Side-chain swaps in a nanobody against 1-acylglycerone phosphate reductase

The nanobody covered a patch of neighbouring strands on a Sordariomycetes 1-acylglycerone phosphate reductase, along with the flanking loops, helix edges and N-terminal segment. All structures were predicted, and every verdict on binding was computed from them rather than measured.

Target sequence, possibly a single domain of the protein: MNSLRKSVLITGCSAGGIGGALADAFHAKGYHVFATARNPSKVSPSLSSAANVTVLKLDVLSTESIAAAVESVKSQTGGGLDVLVNNSGGGYTLPALDVSIDESKKLFELNFWAPLTMLQAFAPLLIKTKGCIVNNSSVNAIAPMPLMSCSFLGQ

Starting nanobody: QVQLVESGGGLVQPGGSLRLSCAASGISYNSVPYGWYRQAPGKQRELVARSQTVDYNIYADSVKGRFTISRDNDKSTVYLQMNSLKPEDTAVYYCNIGYYIRESGLWEDSWGQGTQVTVSS

Predicted complex (target, then binder):
């Protein structure tokens, strides 16, 4: 009758993307899913209407947005989160000879600094549950496949 | 141990209003997500309205502008105000509250038993 669920927060959950597909997969596995996007209206109708899903606005490039998302999760969970999936990163398919320094800095902000900022902000919630972090990133230009790892923060 | 009791359903004429209540007991947190869902005969349960975060509510297109969700934390009660009711609003209405269980570290979803709303002349 009642299902007991672990929780997951996933960045970049707009419909049609990998984050949305990950959110569907975690939901099918019985997780309570915090599906986040820069524009919440772009989260799929099936996720947005589901009882075990909370849709949150989250811009991973904004420290204020990240802090607000942390507070929303804390208020709903009492301070715990079992899984964080960093998915908002982008791949790049241009040859290295064509990549500008400015575009490289943007990719670094999205693919390196944003996941680190997310980790630092959510760490207290993940430590409380001995949860794990999954970083979904692409290998650019050569093999645009997501690379996923799970790390436990419980030291 | 969370118990949900819906009330306020009934028979009403088109254009009328009803206010559904869902009284909750056993909840430890005030800011839990909640929603109202409905199921008409032969159809799947569908969203009516859901509170996703503070000041972020989602309404089904068919009820926007007519239905409003709200809560009263002092009474541990959530509400669905239904105005300008139409025959297609006829359904069993369910409330749902998701909550975190500190002792287990897990989420639990609770559903009420449902309250019938019938809109007919």
């Amino acid at each position: 009758m009642n299902s007991l669920r672990k929780s997951v927060l996933i960045t970049g959950c707009s419909a049609g993307g990998i984050g949305g597909a990950l959110a569907d997969a975690f939901h099918a596995k019985g997780y309570h899913v915090f599906a986040t996007a820069r524009n919440p209206s772009k989260v799929s109708p099936s996720l947005s209407s589901a009882a075990n899903v909370t849709v949150l606005k989250l811009d991973v490039l904004s420290t204020e947005s990240i802090a607000a998302a942390v507070e929303s999760v804390k208020s709903q969970t009492g301070g715990g989160l079992d899984v964080l999936v960093n998915n908002s990163g982008g791949g790049y398919t241009l040859p290295a000879l064509d990549v500008s320094i400015d575009e490289s800095k943007k990719l670094f902000e999205l693919n390196f600094w944003a996941p680190l900022t997310m980790l630092q902000a959510f760490a207290p919630l993940l430590i409380k549950t001995k949860g794990c972090i999954v970083n979904n990133s692409s290998v650019n230009a050569i093999a645009p496949m997501p690379l996923m790892s799970c790390s436990f923060l419980g030291q | 141990q969370v118990q949900l009791v819906e009330s306020g359903g009934g028979l009403v004429q088109p254009g009328g209003s009803l206010r559904l209540s869902c009284a909750a007991s056993g909840i430890s947190y005030n800011s839990v997500p909640y929603g109202w869902y409905r199921q008409a005969p032969g159809k799947q349960r569908e969203l009516v309205a859901r509170s996703q975060t503070v000041d972020y509510n989602i309404y089904a297109d068919s009820v926007k502008g007519r239905f409003t969700i709200s809560r009263d934390n002092d009474k541990s009660t959530v509400y669905l105000q239904m105005n300008s009711l139409k025959p297609e609003d006829t359904a069993v209405y369910y409330c749902n509250i998701g909550y975190y269980i500190r002792e287990s570290g897990l989420w639990e979803d609770s559903w009420g038993q449902g309250t019938q709303v019938t809109v007919s002349s």

Residues were numbered sequentially along each chain, without an antibody numbering scheme. At the start, the binder's CDR3 lay against the target's N-terminal segment and nearby strands, CDR2 met the strand holding target T54 and V55, and CDR1 reached target S75, Q76 and G78. Every swap was made in the binder, and each mutant was compared with the parent sequence, meaning the best design up to that point.

Y56->V/L106->A was predicted to weaken binding. In CDR2, Y56 had rested against target P40, while L106 in CDR3 had covered target L4, R5 and K6. The mutant could not be placed reliably on the target. Both swaps removed nonpolar surface, a plausible cost, though their effects could not be separated.

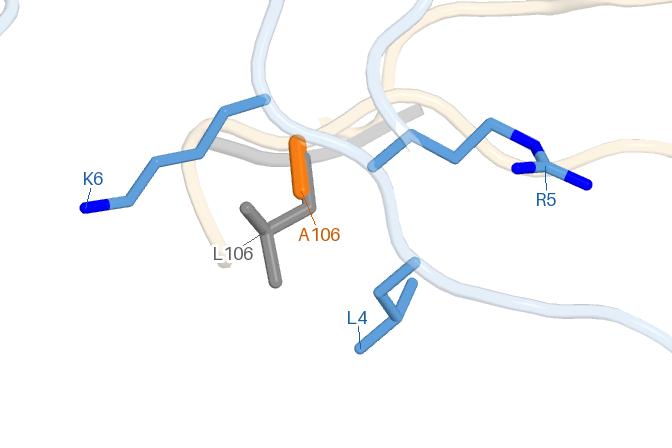
L106->A beside target L4, R5 and K6, with the old side chain in gray, the new one in orange and target residues in blue. These views use one predicted model apiece and draw its polar contacts as dashes; only those that persist from model to model count as bonds in the text.

With W107->I/D109->G, both in CDR3, the modelled interaction got weaker. W107 had made a backbone hydrogen bond with target R5 and spread over target R5, S7, H32, F34, Q76 and T77. D109 had formed a salt bridge with the same arginine. No dependable binding arrangement emerged once the broad ring and the charge were both gone.

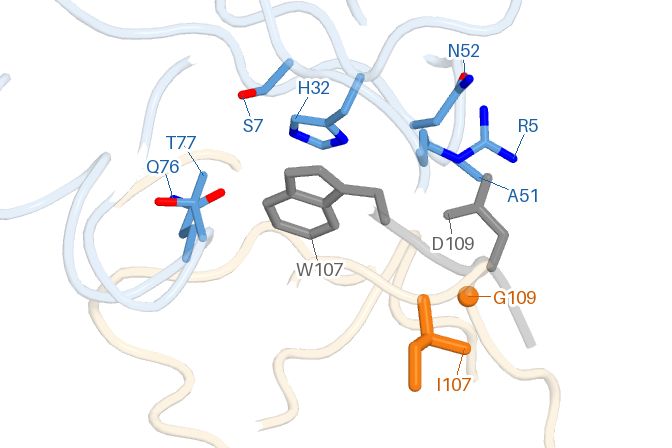
W107->I/D109->G near target R5, S7, H32, Q76 and T77.

The CDR3 pair I101->F/D109->E was expected to hurt. I101 had only grazed target L4. Glutamate kept the charge that D109 had offered target R5, but on a longer arm, while phenylalanine added bulk. The mutant's position was too uncertain to show which mattered.

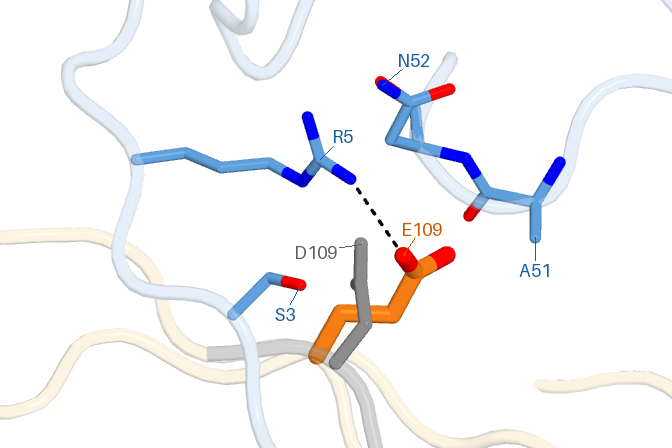
D109->E near target S3, R5, A51 and N52.

S31->Y/W107->Y was predicted to strengthen binding greatly and became the parent sequence. In CDR1, S31 had touched target S75, whereas Y31 found no consistent partner. Y107 kept the backbone bond to target R5 and lay against target R5, H32 and N52. Binder Y100 now reached target S7 and H32, hydrogen bonding to the histidine, so the smaller ring at 107 may have made room for it. A close approach between binder R102 and target K128, both positive, disappeared, as did the D109 salt bridge. Neither swap was tested alone.

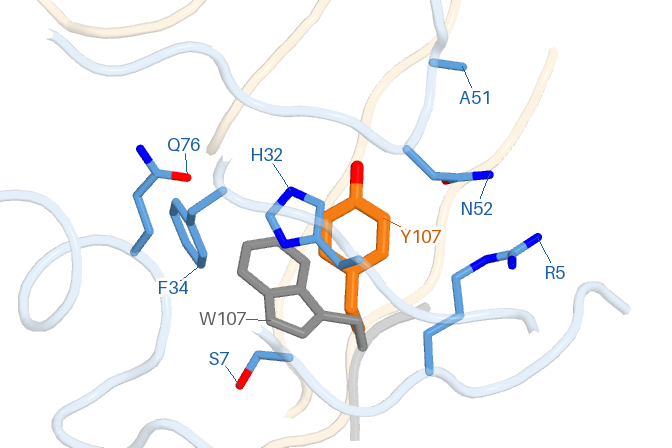
W107->Y among target R5, S7, H32, F34 and N52.

Y56->F/L106->I was predicted to destabilize the complex severely. F56 kept the contacts with target P40 and V55 that tyrosine made in the parent sequence. I106 held on to target L4 but lost R5 and K6. That pointed toward isoleucine's branching near the backbone as a poor fit, although the missing hydroxyl at 56 could also have contributed.

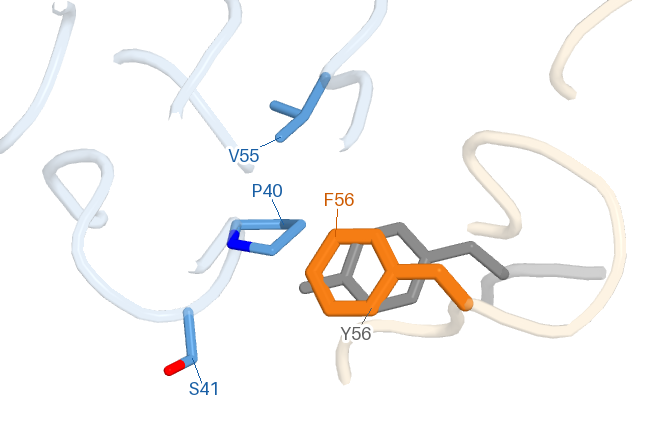
Y56->F beside target P40, S41 and V55.

The modelled interaction got much weaker with Y100->F/L106->V in CDR3. F100 kept tyrosine's neighbours and added target F34, but could not hydrogen bond to target H32. The shorter V106 no longer reached target K6. New contacts from binder P33 to target T54, and from binder R50 to target S49 and A50, evidently did not compensate.

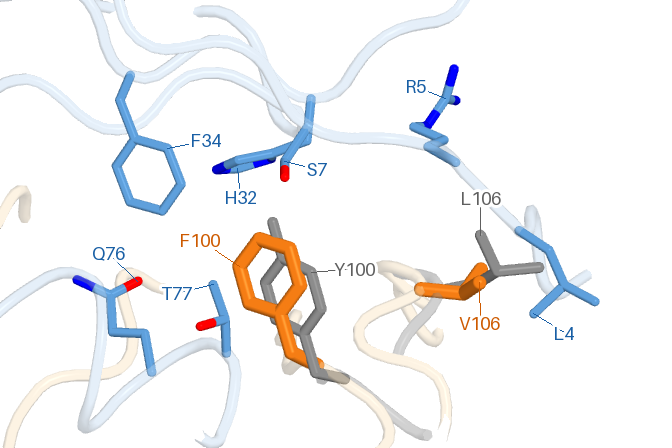
Y100->F/L106->V with target L4, R5, S7, H32 and F34.

I101->L/D109->H was expected to hurt badly. In this parent sequence, I101 only brushed target L4, and D109 sat at the fringe of target R5, A51 and N52. The mutant had no trustworthy placement, and such light contacts did not explain so large a loss.

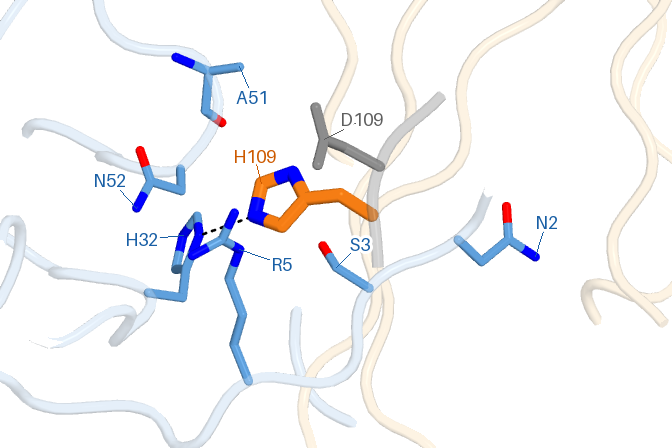
D109->H near target R5, H32, A51 and N52.

On its own, Q52->N in CDR2 was predicted to weaken binding. Glutamine had hydrogen bonded to the backbone of both target S48 and V55. Asparagine kept the V55 bond and the contacts with target T54 and V55, but lost S48, probably because its amide sat on an arm one carbon shorter.

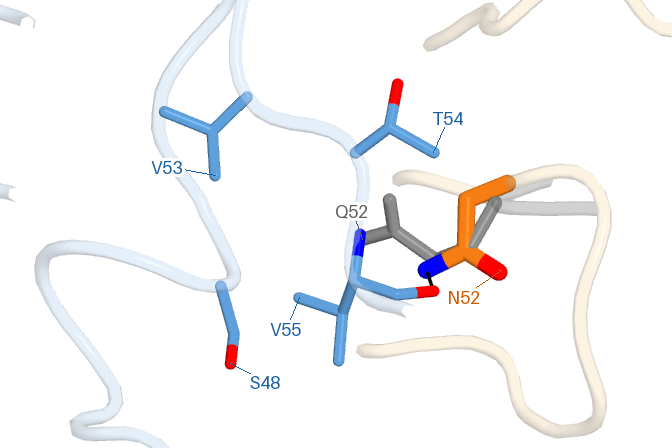
Q52->N beside target S48, V53, T54 and V55.

A large predicted loss of binding followed Y100->F alone. The ring still met target H32, Q76 and T77 and gained F34, while binder R50 picked up target A50. However, the hydrogen bond to target H32 and the contact with S7 were gone. Since only a hydroxyl had been removed, this suggested that the site needed a polar tip as well as an aromatic ring.

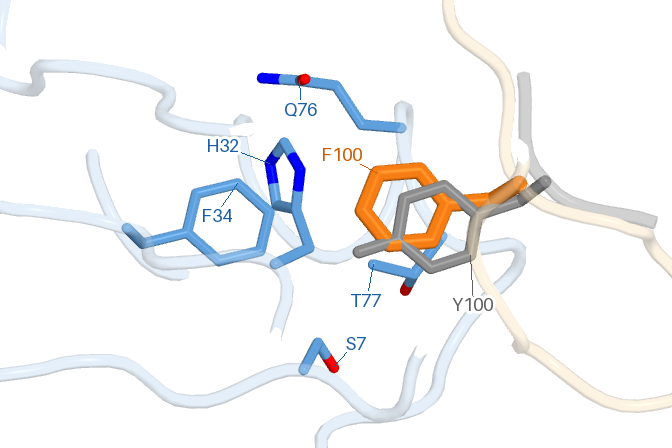
Y100->F among target S7, H32, F34, Q76 and T77.

T53->S/Y56->P in CDR2 was predicted to destabilize the complex greatly. T53 had skimmed target V55, L56 and S72, and Y56 had leaned on target P40 and V55. The prediction gave no reliable fit for the mutant. Proline removed the aromatic ring and restricted the backbone, which may have distorted the loop.

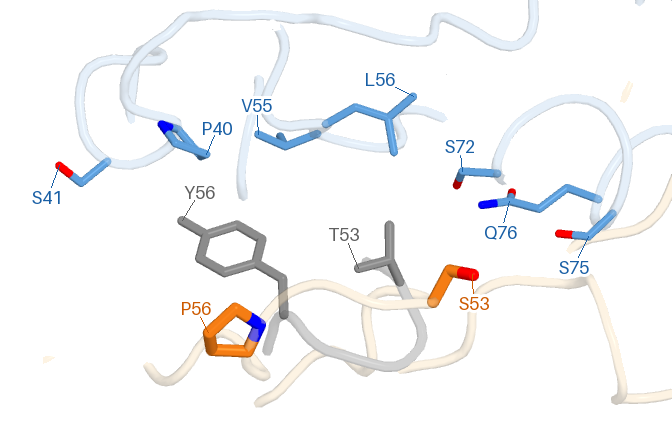
T53->S/Y56->P, laid onto the parent sequence's pose, near target P40, V55, L56 and S72.

With E108->Y/S110->D in CDR3, the modelled interaction became far weaker. E108 had lain against target L4, and S110 had no regular partner. The mutant's placement was uncertain, and the sparse earlier contacts offered no explanation.

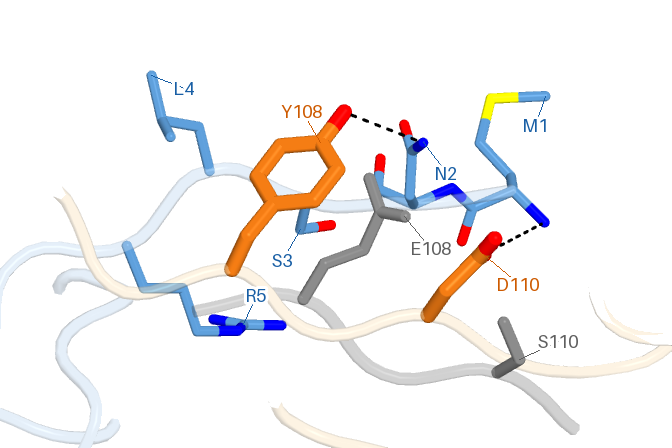
E108->Y/S110->D beside the target's N-terminal residues M1 to R5.

E108->K was expected to help, and it was carried into the parent sequence. Lysine lay against target L4 just as glutamate had, so the contacts did not explain the gain. Its long carbon chain could suit a leucine neighbour, but no new salt bridge appeared to account for a benefit from reversing the charge.

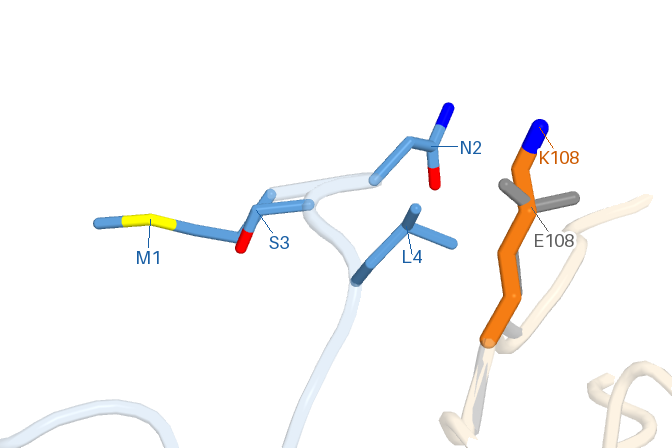
E108->K beside target M1, N2, S3 and L4.

R50->F/Q52->I in CDR2 was predicted to weaken binding sharply. R50 had touched target A51 and hydrogen bonded to the backbone of target V53, while Q52 had bonded to the backbone of target S48 and V55. No credible arrangement was found for the mutant. Neither hydrophobic side chain could make such bonds, which probably left the exposed target backbone without partners.

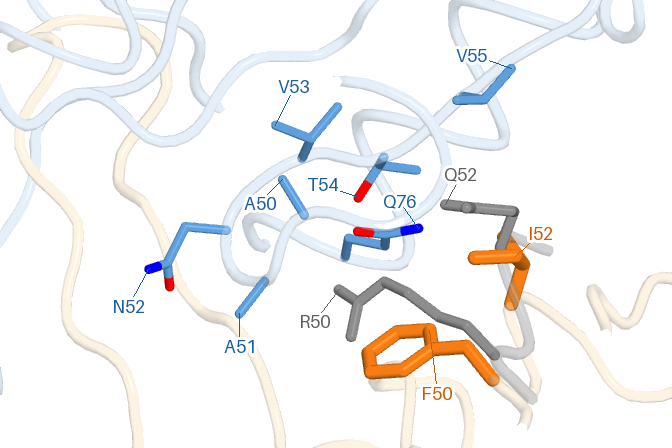
R50->F/Q52->I, laid onto the parent sequence's pose, near target A51, V53, T54 and V55.

Y31->P/Y56->H was predicted to destabilize the complex. In the current parent sequence, Y31 did reach target S75 and Q76, but proline made no lasting contact, and binder P33 also lost target Q76. H56 only grazed target P40, where tyrosine had covered P40 and V55. Both CDR1 and CDR2 thus gave up contact.

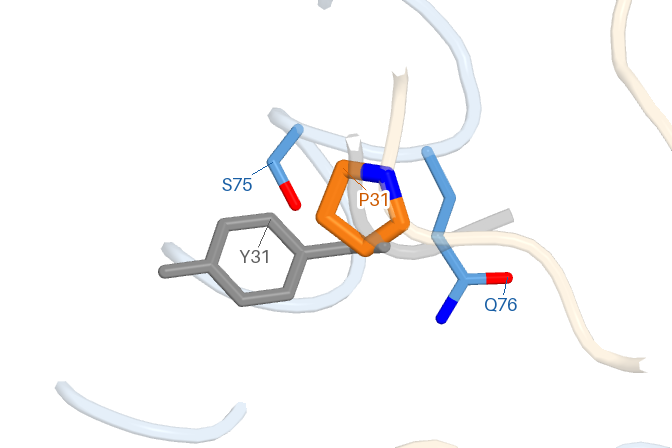
Y31->P beside target S75 and Q76.

Q52->N, now in the parent sequence carrying K108, made the modelled interaction weaker. Asparagine still touched target V55 but lost T54 and both of glutamine's bonds to the target backbone. Shorter reach was again a likely reason.

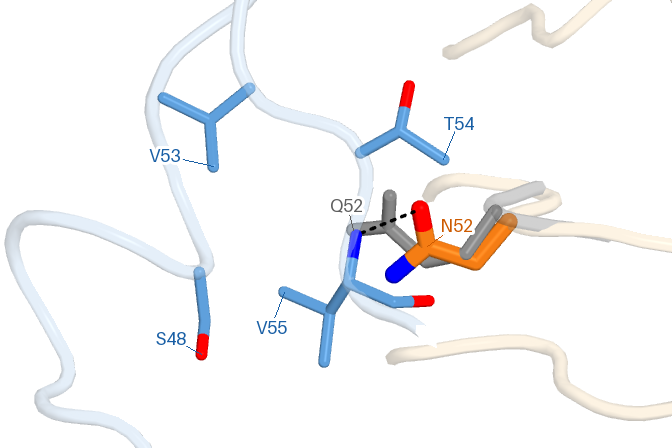
Q52->N in the K108 background, with target S48, T54 and V55.

R50->M/Q52->A was expected to hurt considerably. Methionine retained much of arginine's length but lacked its donors for the target V53 backbone, and alanine could bond to neither target S48 nor V55. The mutant could not be positioned with confidence, consistent with a need for polar groups here.

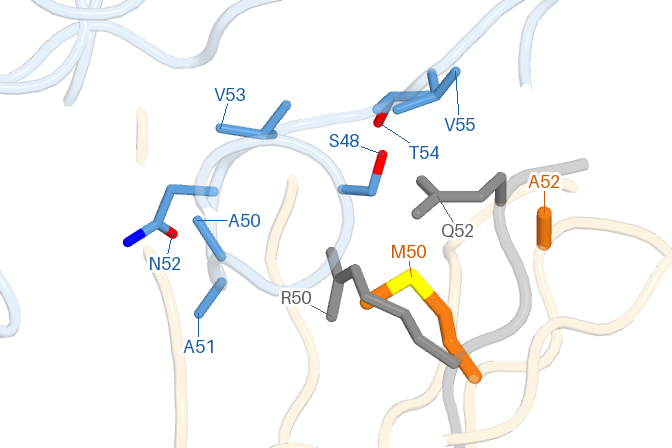
R50->M/Q52->A, laid onto the parent sequence's pose, near target S48, A51, V53 and V55.

P33->L/Q52->N was predicted to stabilize the complex and became the parent sequence. In CDR1, P33 had touched target Q76. L33 instead met target H32 and N52, while binder V32 took over Q76. Binder N52 hydrogen bonded to the target V55 backbone and, through its own backbone, to target Q76. Binder R50 supplied the bond to the target S48 backbone that glutamine had made, and Y107 gained one to target N52. Binder Y56 left target P40 and V55, and framework Y37 lost its bond to target S49. Because Q52->N alone had been predicted to hurt, leucine apparently allowed a rearrangement that accommodated asparagine, though P33->L was never tested alone.

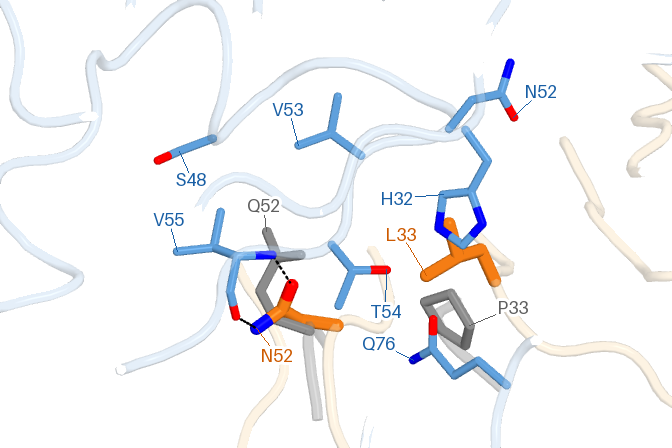
P33->L/Q52->N among target H32, S48, N52, V55 and Q76.

That mutant was the best overall, with a confidently modelled interface and far stronger predicted binding than the start. It carried S31->Y/P33->L/Q52->N/W107->Y/E108->K.

Final nanobody: QVQLVESGGGLVQPGGSLRLSCAASGISYNYVLYGWYRQAPGKQRELVARSNTVDYNIYADSVKGRFTISRDNDKSTVYLQMNSLKPEDTAVYYCNIGYYIRESGLYKDSWGQGTQVTVSS

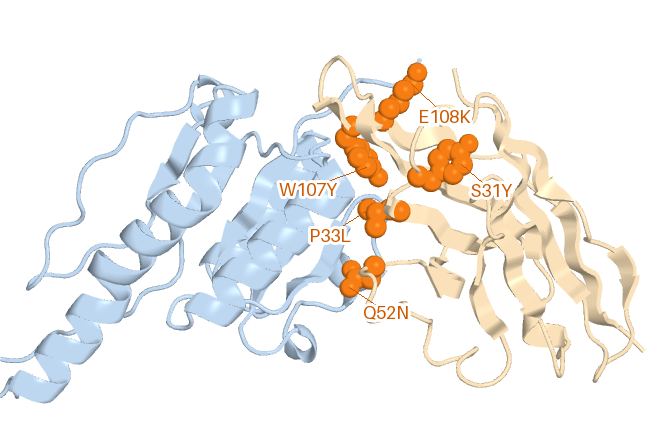
The final complex, with the target in pale blue, the binder in pale orange and side chains differing from the start as orange spheres.

The predictions favored a binder that combined close packing with well-placed hydrogen bonds. In CDR3, that meant tyrosine at 100 with its hydroxyl on target H32, tyrosine at 107 against target R5, H32 and N52, leucine at 106 over target L4 and K6, and lysine rather than glutamate at 108. Binder D109 was retained and ended up bonding to target N52. In CDR2, the exposed backbone from target S48 to V55 favored polar partners: arginine at 50 and an amide at 52, with asparagine preferred only alongside leucine at 33. Binder V32 against target Q76, I58 against target S48, and framework Y37 and L47 against target A51 and S49 completed the interface. The clearest things to avoid were removing the Y100 hydroxyl and shortening Q52 on its own. On evidence from paired swaps only, the predictions also disfavored nonpolar residues at 50 and 52, smaller or β-branched residues at 106, and proline at 31 or 56.